The target is a RidA family protein from Gammaproteobacteria, and the binder is a nanobody. The site is built from helices and loops, and it combines exposed aromatic side chains with charged and polar patches.

Target sequence: MFIKLVRNLVLLSSTLLFCSISTADSKIERKMYNPWEAEIGYSQVVIAGNNVYLSGIASDKATLEEQVREIYTLIQNTLKDNNLGMESIVKQVIYTTDIEAFKKLGKVRKEKFREGQYPSSTLVEVQRLYSPNHLVEIEVVAFKELTYQGINLVID

Starting nanobody sequence: QVQLVESGGGLVQAGGSLRLSCAASRSVFSFSSMGWYRQAPGKQRELVADITDGGSTNYADSVKGRFTIARDNAKNTAYLQMNSLKPEDTAVYYCNAKVSGWPSGELWGQGTQVTVSS

In silico complex, binder last:
Amino acid sequence: MFIKLVRNLVLLSSTLLFCSISTADSKIERKMYNPWEAEIGYSQVVIAGNNVYLSGIASDKATLEEQVREIYTLIQNTLKDNNLGMESIVKQVIYTTDIEAFKKLGKVRKEKFREGQYPSSTLVEVQRLYSPNHLVEIEVVAFKELTYQGINLVID
Amino acid sequence: QVQLVESGGGLVQAGGSLRLSCAASRSVFSFSSMGWYRQAPGKQRELVADITDGGSTNYADSVKGRFTIARDNAKNTAYLQMNSLKPEDTAVYYCNAKVSGWPSGELWGQGTQVTVSS
């Protein structure tokens, strides 16, 4: 006489889950990369919850096209230093001294992004940037999607 | 903060060779130039060699033909190959880099001692 009693007792302790989850740190983390950031009074990276703010990045390259390429490479490197990729960018603001020349660089501005992963974008012309040789400066905001022990969490 | 870290200094006999390396502690920046300066005891710091991100080089007359500067832009690393070393090359060697996008932005290493014995 076979008594088939299959009891799958899944004991899920809610207290263990709550104890292992640190409160989302609402603290603001500020990262300075160069000594002049403290002297001038800014941080290159500010992390506030899931939002990652990069101060504007410029380039000393000779041409607008070279400056755009270098700036996106520097943005990518800065994001990588924070365990993020270019796909994490949700907002960019592009400041240029020559908006008509910049409009012709559509291929260059898209090189670092995948189709379907373009950020929200503002493009404006300004009379001058920090140095006379700076033709473009780009600031971005990234969003950090949290992964916890192989579980992908998105916290709004 | 980003730091420049030198390596490869030491004691060597005259006629010998050393290779200095200078690497950024983080790879988040581009350097429009990287270079080496040296300072012997009681002397002013002097340029030894520099190199632009495009590969243009400049050497002090005292080291031309003996020293070669190179860089790896992907690694933000500069190298100074020092051949046919002389006792007068004895100094602390400092790495220097100019950060692209920051016209007054220079970084300096802590220095590495090079000693050339007779």
């Amino acid at each position: 006489m076979f008594i088939k009693l299959v009891r799958n007792l899944v004991l899920l302790s809610s207290t263990l889950l709550f104890c292992s989850i640190s409160t989302a740190d609402s603290k603001i983390e500020r990262k300075m990369y160069n000594p002049w950031e403290a002297e001038i009074g800014y941080s290159q990276v500010v992390i506030a919850g899931n939002n990652v703010y990069l101060s504007g990045i410029a380039s000393d390259k000779a041409t607008l096209e070279e400056q755009v390429r270098e700036i996106y490479t520097l943005i990518q490197n800065t994001l990588k230093d924070n365990n993020l990729g270019m796909e994490s960018i949700v907002k960019q603001v592009i400041y240029t001294t020559d908006i008509e020349a910049f409009k012709k660089l559509g291929k260059v501005r898209k090189e670092k992004f995948r189709e379907g992963q373009y950020p929200s974008s503002t493009l404006v012309e300004v009379q001058r940037l920090y140095s006379p040789n700076h033709l473009v400066e780009i600031e971005v905001v990234a969003f950090k999607e949290l992964t916890y022990q192989g579980i992908n969490l998105v916290i709004d | 903060q980003v730091q420049l870290v030198e390596s490869g200094g030491g004691l060597v006999q005259a006629g010998g060779s050393l290779r200095l390396s200078c690497a950024a502690s983080r790879s988040v920046f581009s350097f429009s130039s990287m270079g080496w300066y040296r300072q012997a005891p009681g002397k002013q710091r002097e340029l030894v060699a520099d190199i632009t991100d495009g590969g243009s080089t400049n050497y002090a007359d005292s080291v031309k033909g003996r020293f070669t500067i190179a860089r790896d832009n992907a690694k933000n690393t500069a190298y100074l190959q020092m051949n046919s070393l002389k006792p007068e090359d004895t100094a602390v060697y400092y790495c220097n880099a100019k950060v692209s996008g920051w016209p007054s932005g220079e970084l300096w290493g802590q220095g590495t001692q090079v000693t050339v014995s007779s």

Numbering runs sequentially along each chain and follows no antibody scheme. Every structure here is computed, and every outcome reflects a predicted score for the interface, not a measured affinity.

At the start, the nanobody's N-terminus and CDR1 gather around target Y33, and CDR1 also reaches the helix bearing E70, N77 and D81. CDR2 pairs with target K61. CDR3 covers target W36 and hydrogen bonds to D60 and E70. Each step makes one or more swaps in the template, meaning the best design so far.

The first step, G105L in CDR3, scores far below the starting template. The glycine only grazes target W36, and with leucine the complex cannot be modelled reliably. The loop may need glycine's small size or backbone freedom.

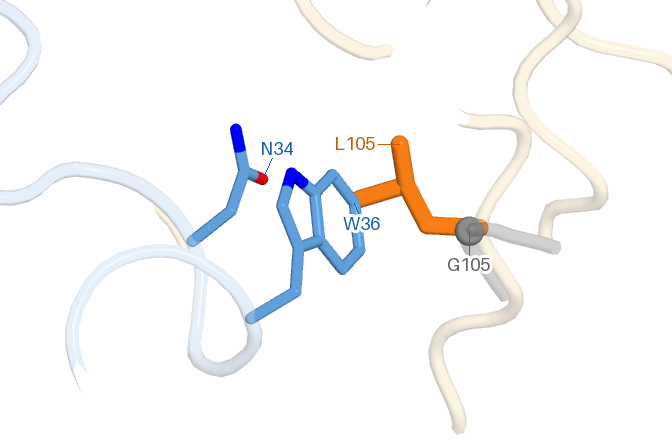
G105L is overlaid on the earlier pose near target N34 and W36, with the old side chain in gray, the new in orange and target residues in blue. Throughout, dashed lines are the polar contacts of just the one model drawn; the discussion ignores those that don't recur across predictions.

D53N, in CDR2, is predicted to be harmful. The aspartate forms a salt bridge with target K61 while lying near the like charge of target E70. Asparagine has a similar shape but no charge, and it yields no dependable pose. This suggests that the attraction outweighs the repulsion.

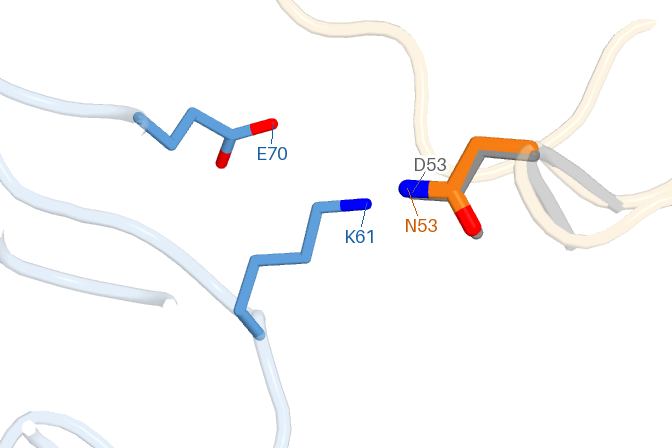
D53N is laid onto the earlier pose beside target K61 and E70.

With V28Y, in CDR1, predicted affinity is much lower. The valine nestles among target Y33, N77 and D81, whereas the variant's placement is uncertain. A large ring probably does not fit that space.

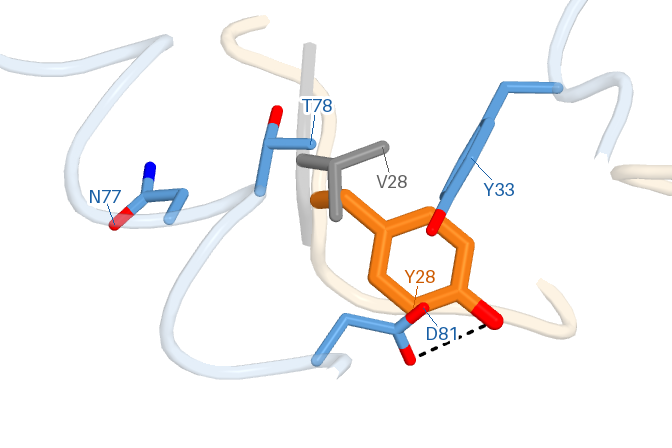
V28Y is shown with target Y33, N77, T78 and D81.

W102S, in CDR3, scores above the template and is carried forward. The tryptophan lies against target W36, I40 and Y42. Serine keeps only the W36 contact, but neighbouring binder P103 now settles onto target W36 and I40. Tryptophan may have fitted awkwardly despite its reach, so a side chain that touches more is not necessarily preferred.

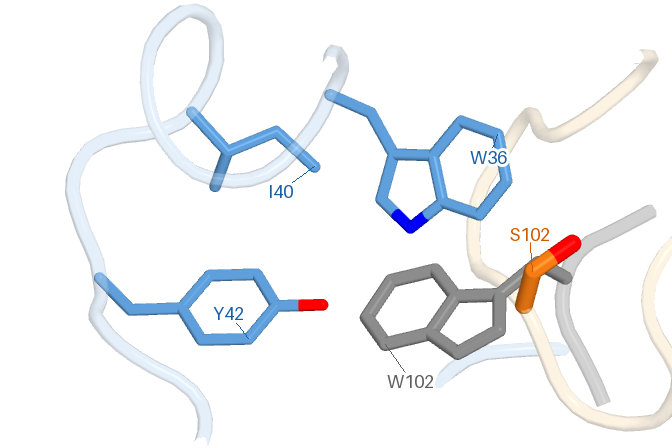
W102S is shown with target W36, I40 and Y42.

S100Y, also in CDR3, is predicted to be very harmful. The serine hydrogen bonds to target E70 and to the backbone of target D60, and the tyrosine variant has no trustworthy pose. Both residues carry a hydroxyl, but tyrosine probably holds it too far out to serve the same partners.

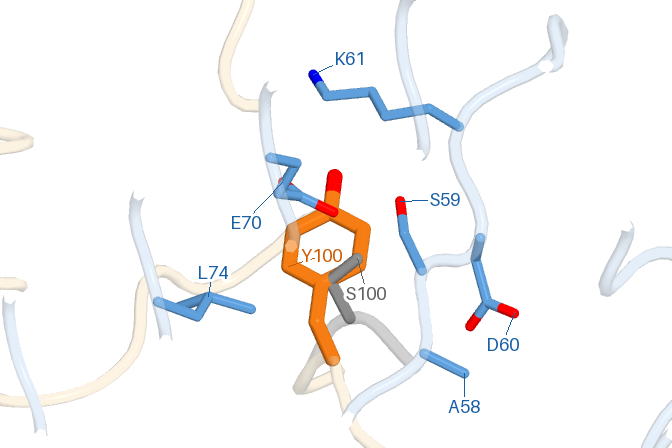
S100Y is shown with target A58 through K61, E70 and L74.

For S27V/F29V, in CDR1, predicted affinity is higher, and both swaps join the template. Binder S27 hardly meets target N77, whereas V27 rests against it and adds a hydrogen bond from its own backbone. Binder F29 leans on target Y33 and N34, while V29 only brushes N34 and L74. Binder V2 also gains packing against target Y33. The loop may seat better overall, though neither swap can be credited alone.

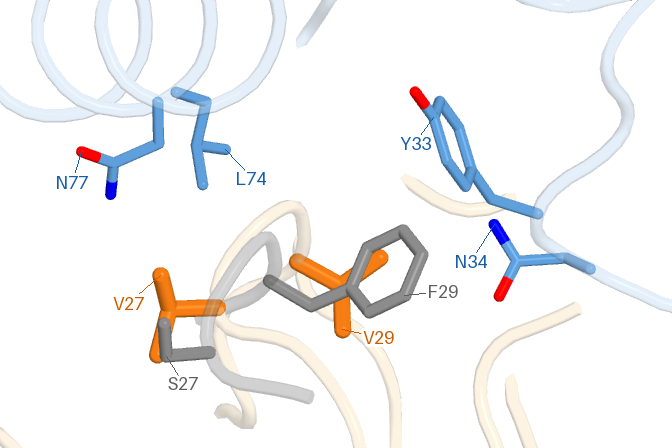
S27V/F29V is shown with target Y33, N34, L74 and N77.

V28F/G101Y scores far below the template. Beforehand, binder V28 contacts target Y33 and D81, and the backbone of binder G101 hydrogen bonds to target D60. Afterwards, no reliable arrangement emerges. Either ring could crowd the interface, and this step cannot separate them.

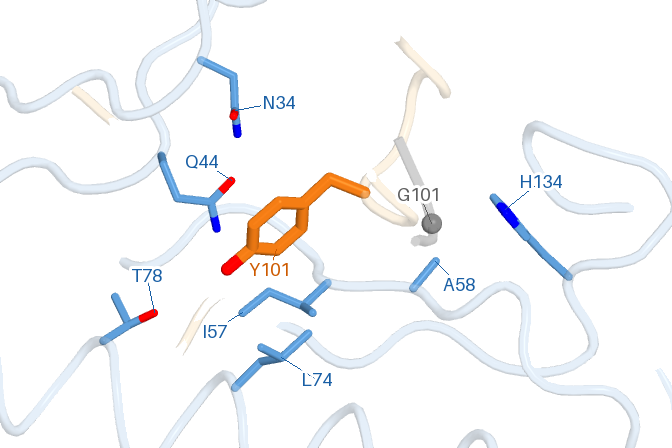
G101Y is overlaid on the earlier pose among target residues including N34, I57, A58 and H134.

S100N is predicted to be harmful. Asparagine keeps a hydrogen bond to target E70 but trades serine's bond to the D60 backbone for simple packing. The backbone of binder G101 switches from target D60 to H134, and binder S30 loses its packing against E70. Even a modestly larger polar residue seems to disturb this network.

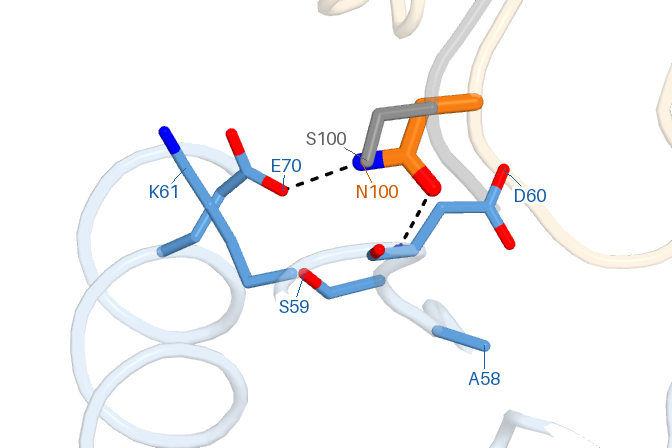
S100N is shown with target A58 through K61 and E70.

With S100H, predicted affinity is much lower. Histidine retains both of serine's hydrogen bonds and adds packing against target D60, K61 and E70, while binder S30 again loses its packing against E70. The contacts alone do not explain so large a drop. Crowding is a plausible reason, as tyrosine and asparagine are also larger than serine.

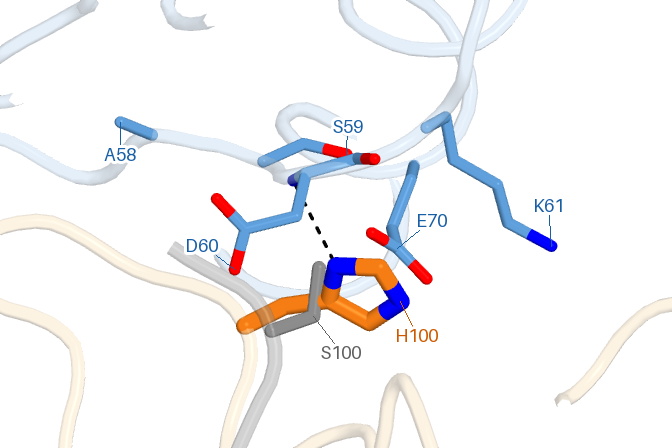
S100H is shown with target A58 through K61 and E70.

P103Y, in CDR3, is predicted to be harmless but brings no gain, so proline stays. Proline touches target W36, I40 and Y130, and tyrosine exchanges W36 for Y42. This largely aromatic patch appears to accept either ring.

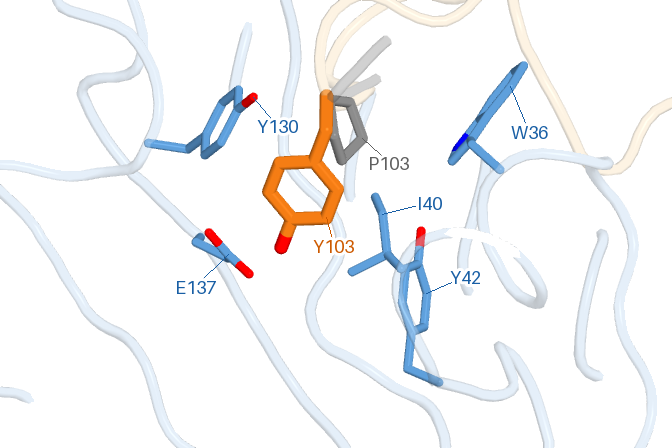
P103Y is shown with target W36, I40, Y42, Y130 and E137.

V28I/S102Q scores below the template. Isoleucine meets target Y33 and D81 just as valine does. Glutamine keeps serine's contact with target W36 and adds a hydrogen bond to it, but binder P103 comes away from W36 and I40. The cost could lie with either swap, and an extra hydrogen bond evidently guarantees no net gain.

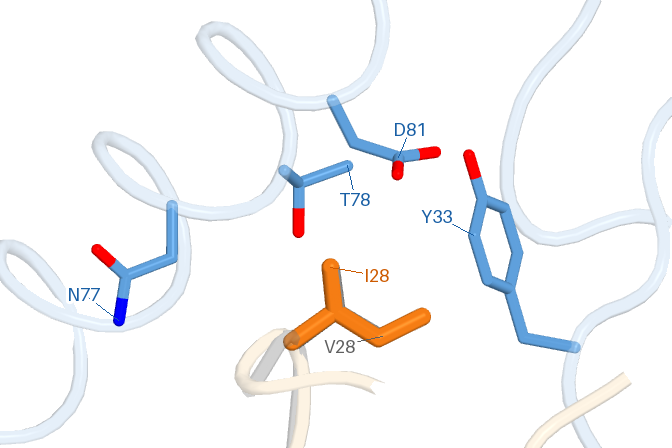
V28I is shown with target Y33, N77, T78 and D81.

E106D, in CDR3, leaves predicted affinity about the same, and the template is unchanged. Both side chains merely skim target W36. Shortening a peripheral residue while preserving its charge presumably alters little.

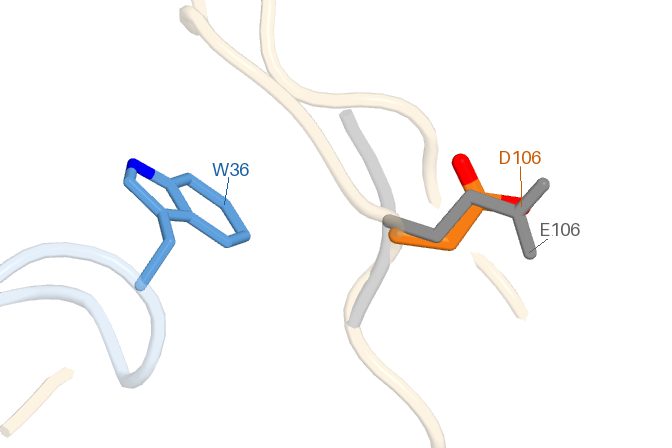
E106D is shown beside target W36.

G105R is predicted to be harmful. Where glycine scarcely reaches target W36, arginine lies against it and forms a salt bridge with target E39. These added contacts do not account for the loss. Together with the leucine result, it suggests that the loop is best served by having no side chain here.

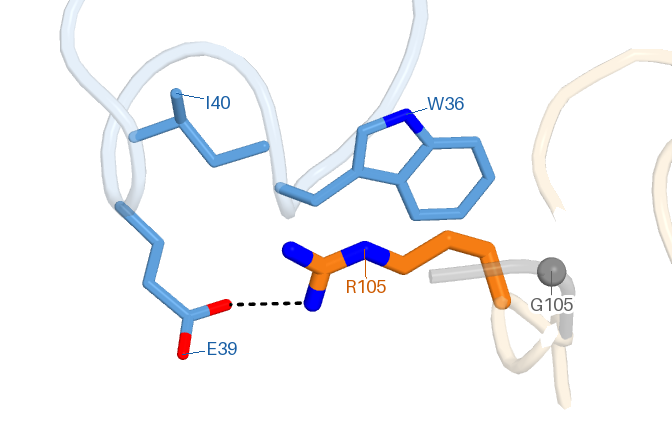
G105R is shown with target W36, E39 and I40.

S102Y scores level with the template, which keeps its serine. Both residues contact target W36, but with tyrosine, binder P103 loses its packing against W36 and I40. The new ring may compensate for that loss. The earlier gain from removing tryptophan therefore cannot mean that binder position 102 must be small.

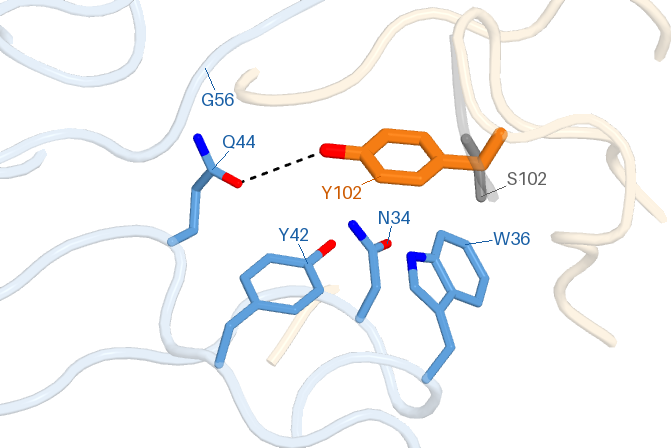
S102Y is shown with target N34, W36, Y42, Q44 and G56.

With V28N, predicted affinity is far lower. Valine sits against target Y33 and D81, while the asparagine variant cannot be placed with confidence. Asparagine is close to valine in size but polar, so this position probably needs a nonpolar surface as well as a compact shape.

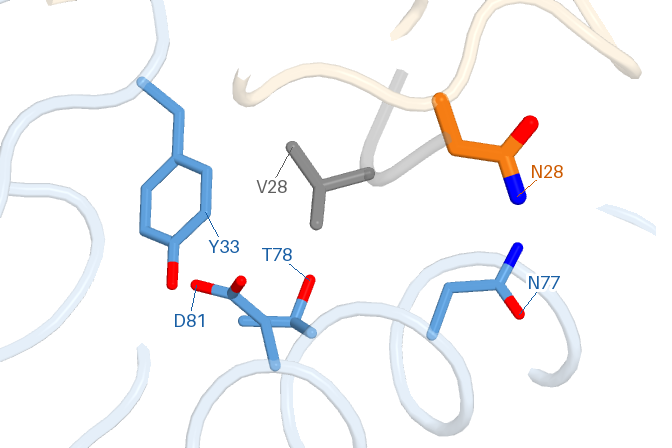
V28N is shown with target Y33, N77, T78 and D81.

R26K, in CDR1, is predicted to be helpful and enters the template. Lysine preserves arginine's contact with target Y33 and its salt bridge to D81, and it also packs against D81. Binder V28 gains a contact with target T78. The slimmer positive group may let the loop lie more snugly along the helix.

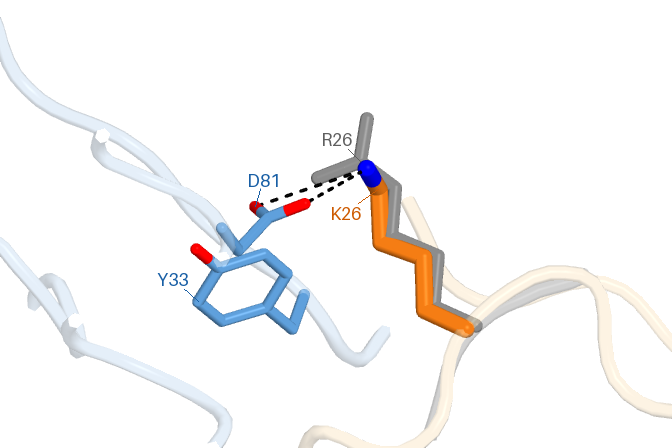
R26K is shown with target Y33 and D81.

V27E/S100H scores far below the template. Glutamate keeps the backbone hydrogen bond to target N77 but gives up valine's packing there. Histidine contacts target D60 and bonds to it through its own backbone, but lacks serine's bond to E70. Binder D53 no longer lies near the like charge of E70, which does not rescue the design. Because S100H alone was already very costly, the effect of V27E remains unclear.

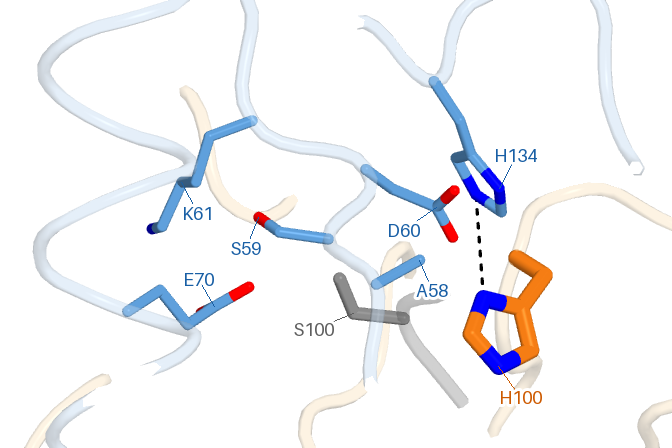
S100H is shown with target A58 through K61, E70 and H134.

G101K, in CDR3, is predicted to be very harmful. In place of glycine's backbone bond to target D60, lysine hydrogen bonds to target Y130 and the G56 backbone and forms a salt bridge with E137. The nanobody shifts, bringing its S30, S32 and D53 to target D60. Binder V27 and V28 lose their packing against target N77 and D81, respectively, and binder S100 loses its bond to the D60 backbone. Making room for lysine apparently costs more than its new contacts return.

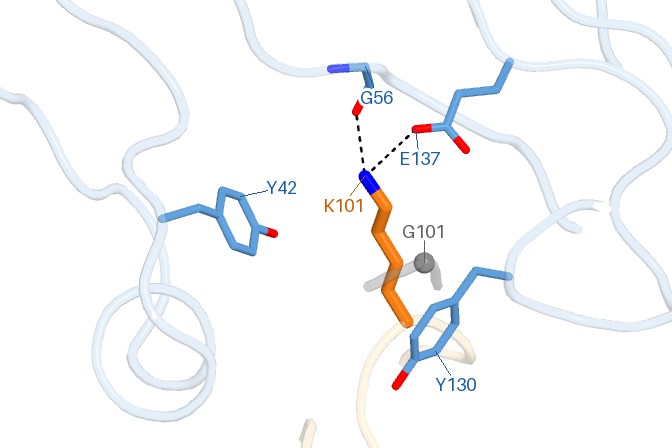
G101K is shown with target Y42, G56, Y130 and E137, with the old binder laid onto the new pose.

The best design overall is R26K/S27V/F29V/W102S. It scores far above the starting nanobody, and its interface is predicted with confidence.

Final nanobody sequence: QVQLVESGGGLVQAGGSLRLSCAASKVVVSFSSMGWYRQAPGKQRELVADITDGGSTNYADSVKGRFTIARDNAKNTAYLQMNSLKPEDTAVYYCNAKVSGSPSGELWGQGTQVTVSS

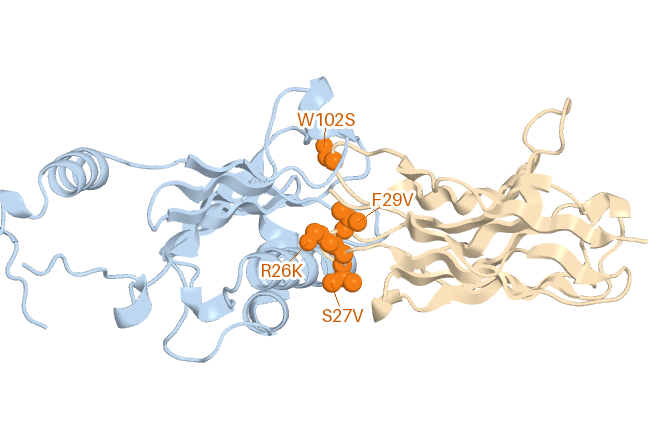
The whole final complex is shown with the target in pale blue, the binder in pale orange and side chains that differ from the start as orange spheres.

Against this target, the predictions favor a CDR1 that fits closely along target Y33 and the helix from N77 to D81. That means lysine at binder position 26 to pair with D81, and a compact nonpolar valine at 28, where tyrosine and asparagine both fare badly. Valines at 27 and 29 are favored as a pair, and binder V2 adds a backbone hydrogen bond and packing at target Y33.

At the polar patch of target D60, K61 and E70, the predictions favor a negative charge at binder position 53, a small hydrogen-bonding serine at 100 and glycine at 101, with binder S30 also bonding to E70. Around target W36, nonpolar packing comes from binder V99, P103 and L107. This region allows more freedom: serine or tyrosine serves at binder position 102, proline or tyrosine at 103, and either acidic residue at 106.

The changes they disfavor are tryptophan at binder position 102, loss of the charge at 53, a larger residue at 100, and replacement of the glycines at 101 and 105, even when the new side chain offers a salt bridge.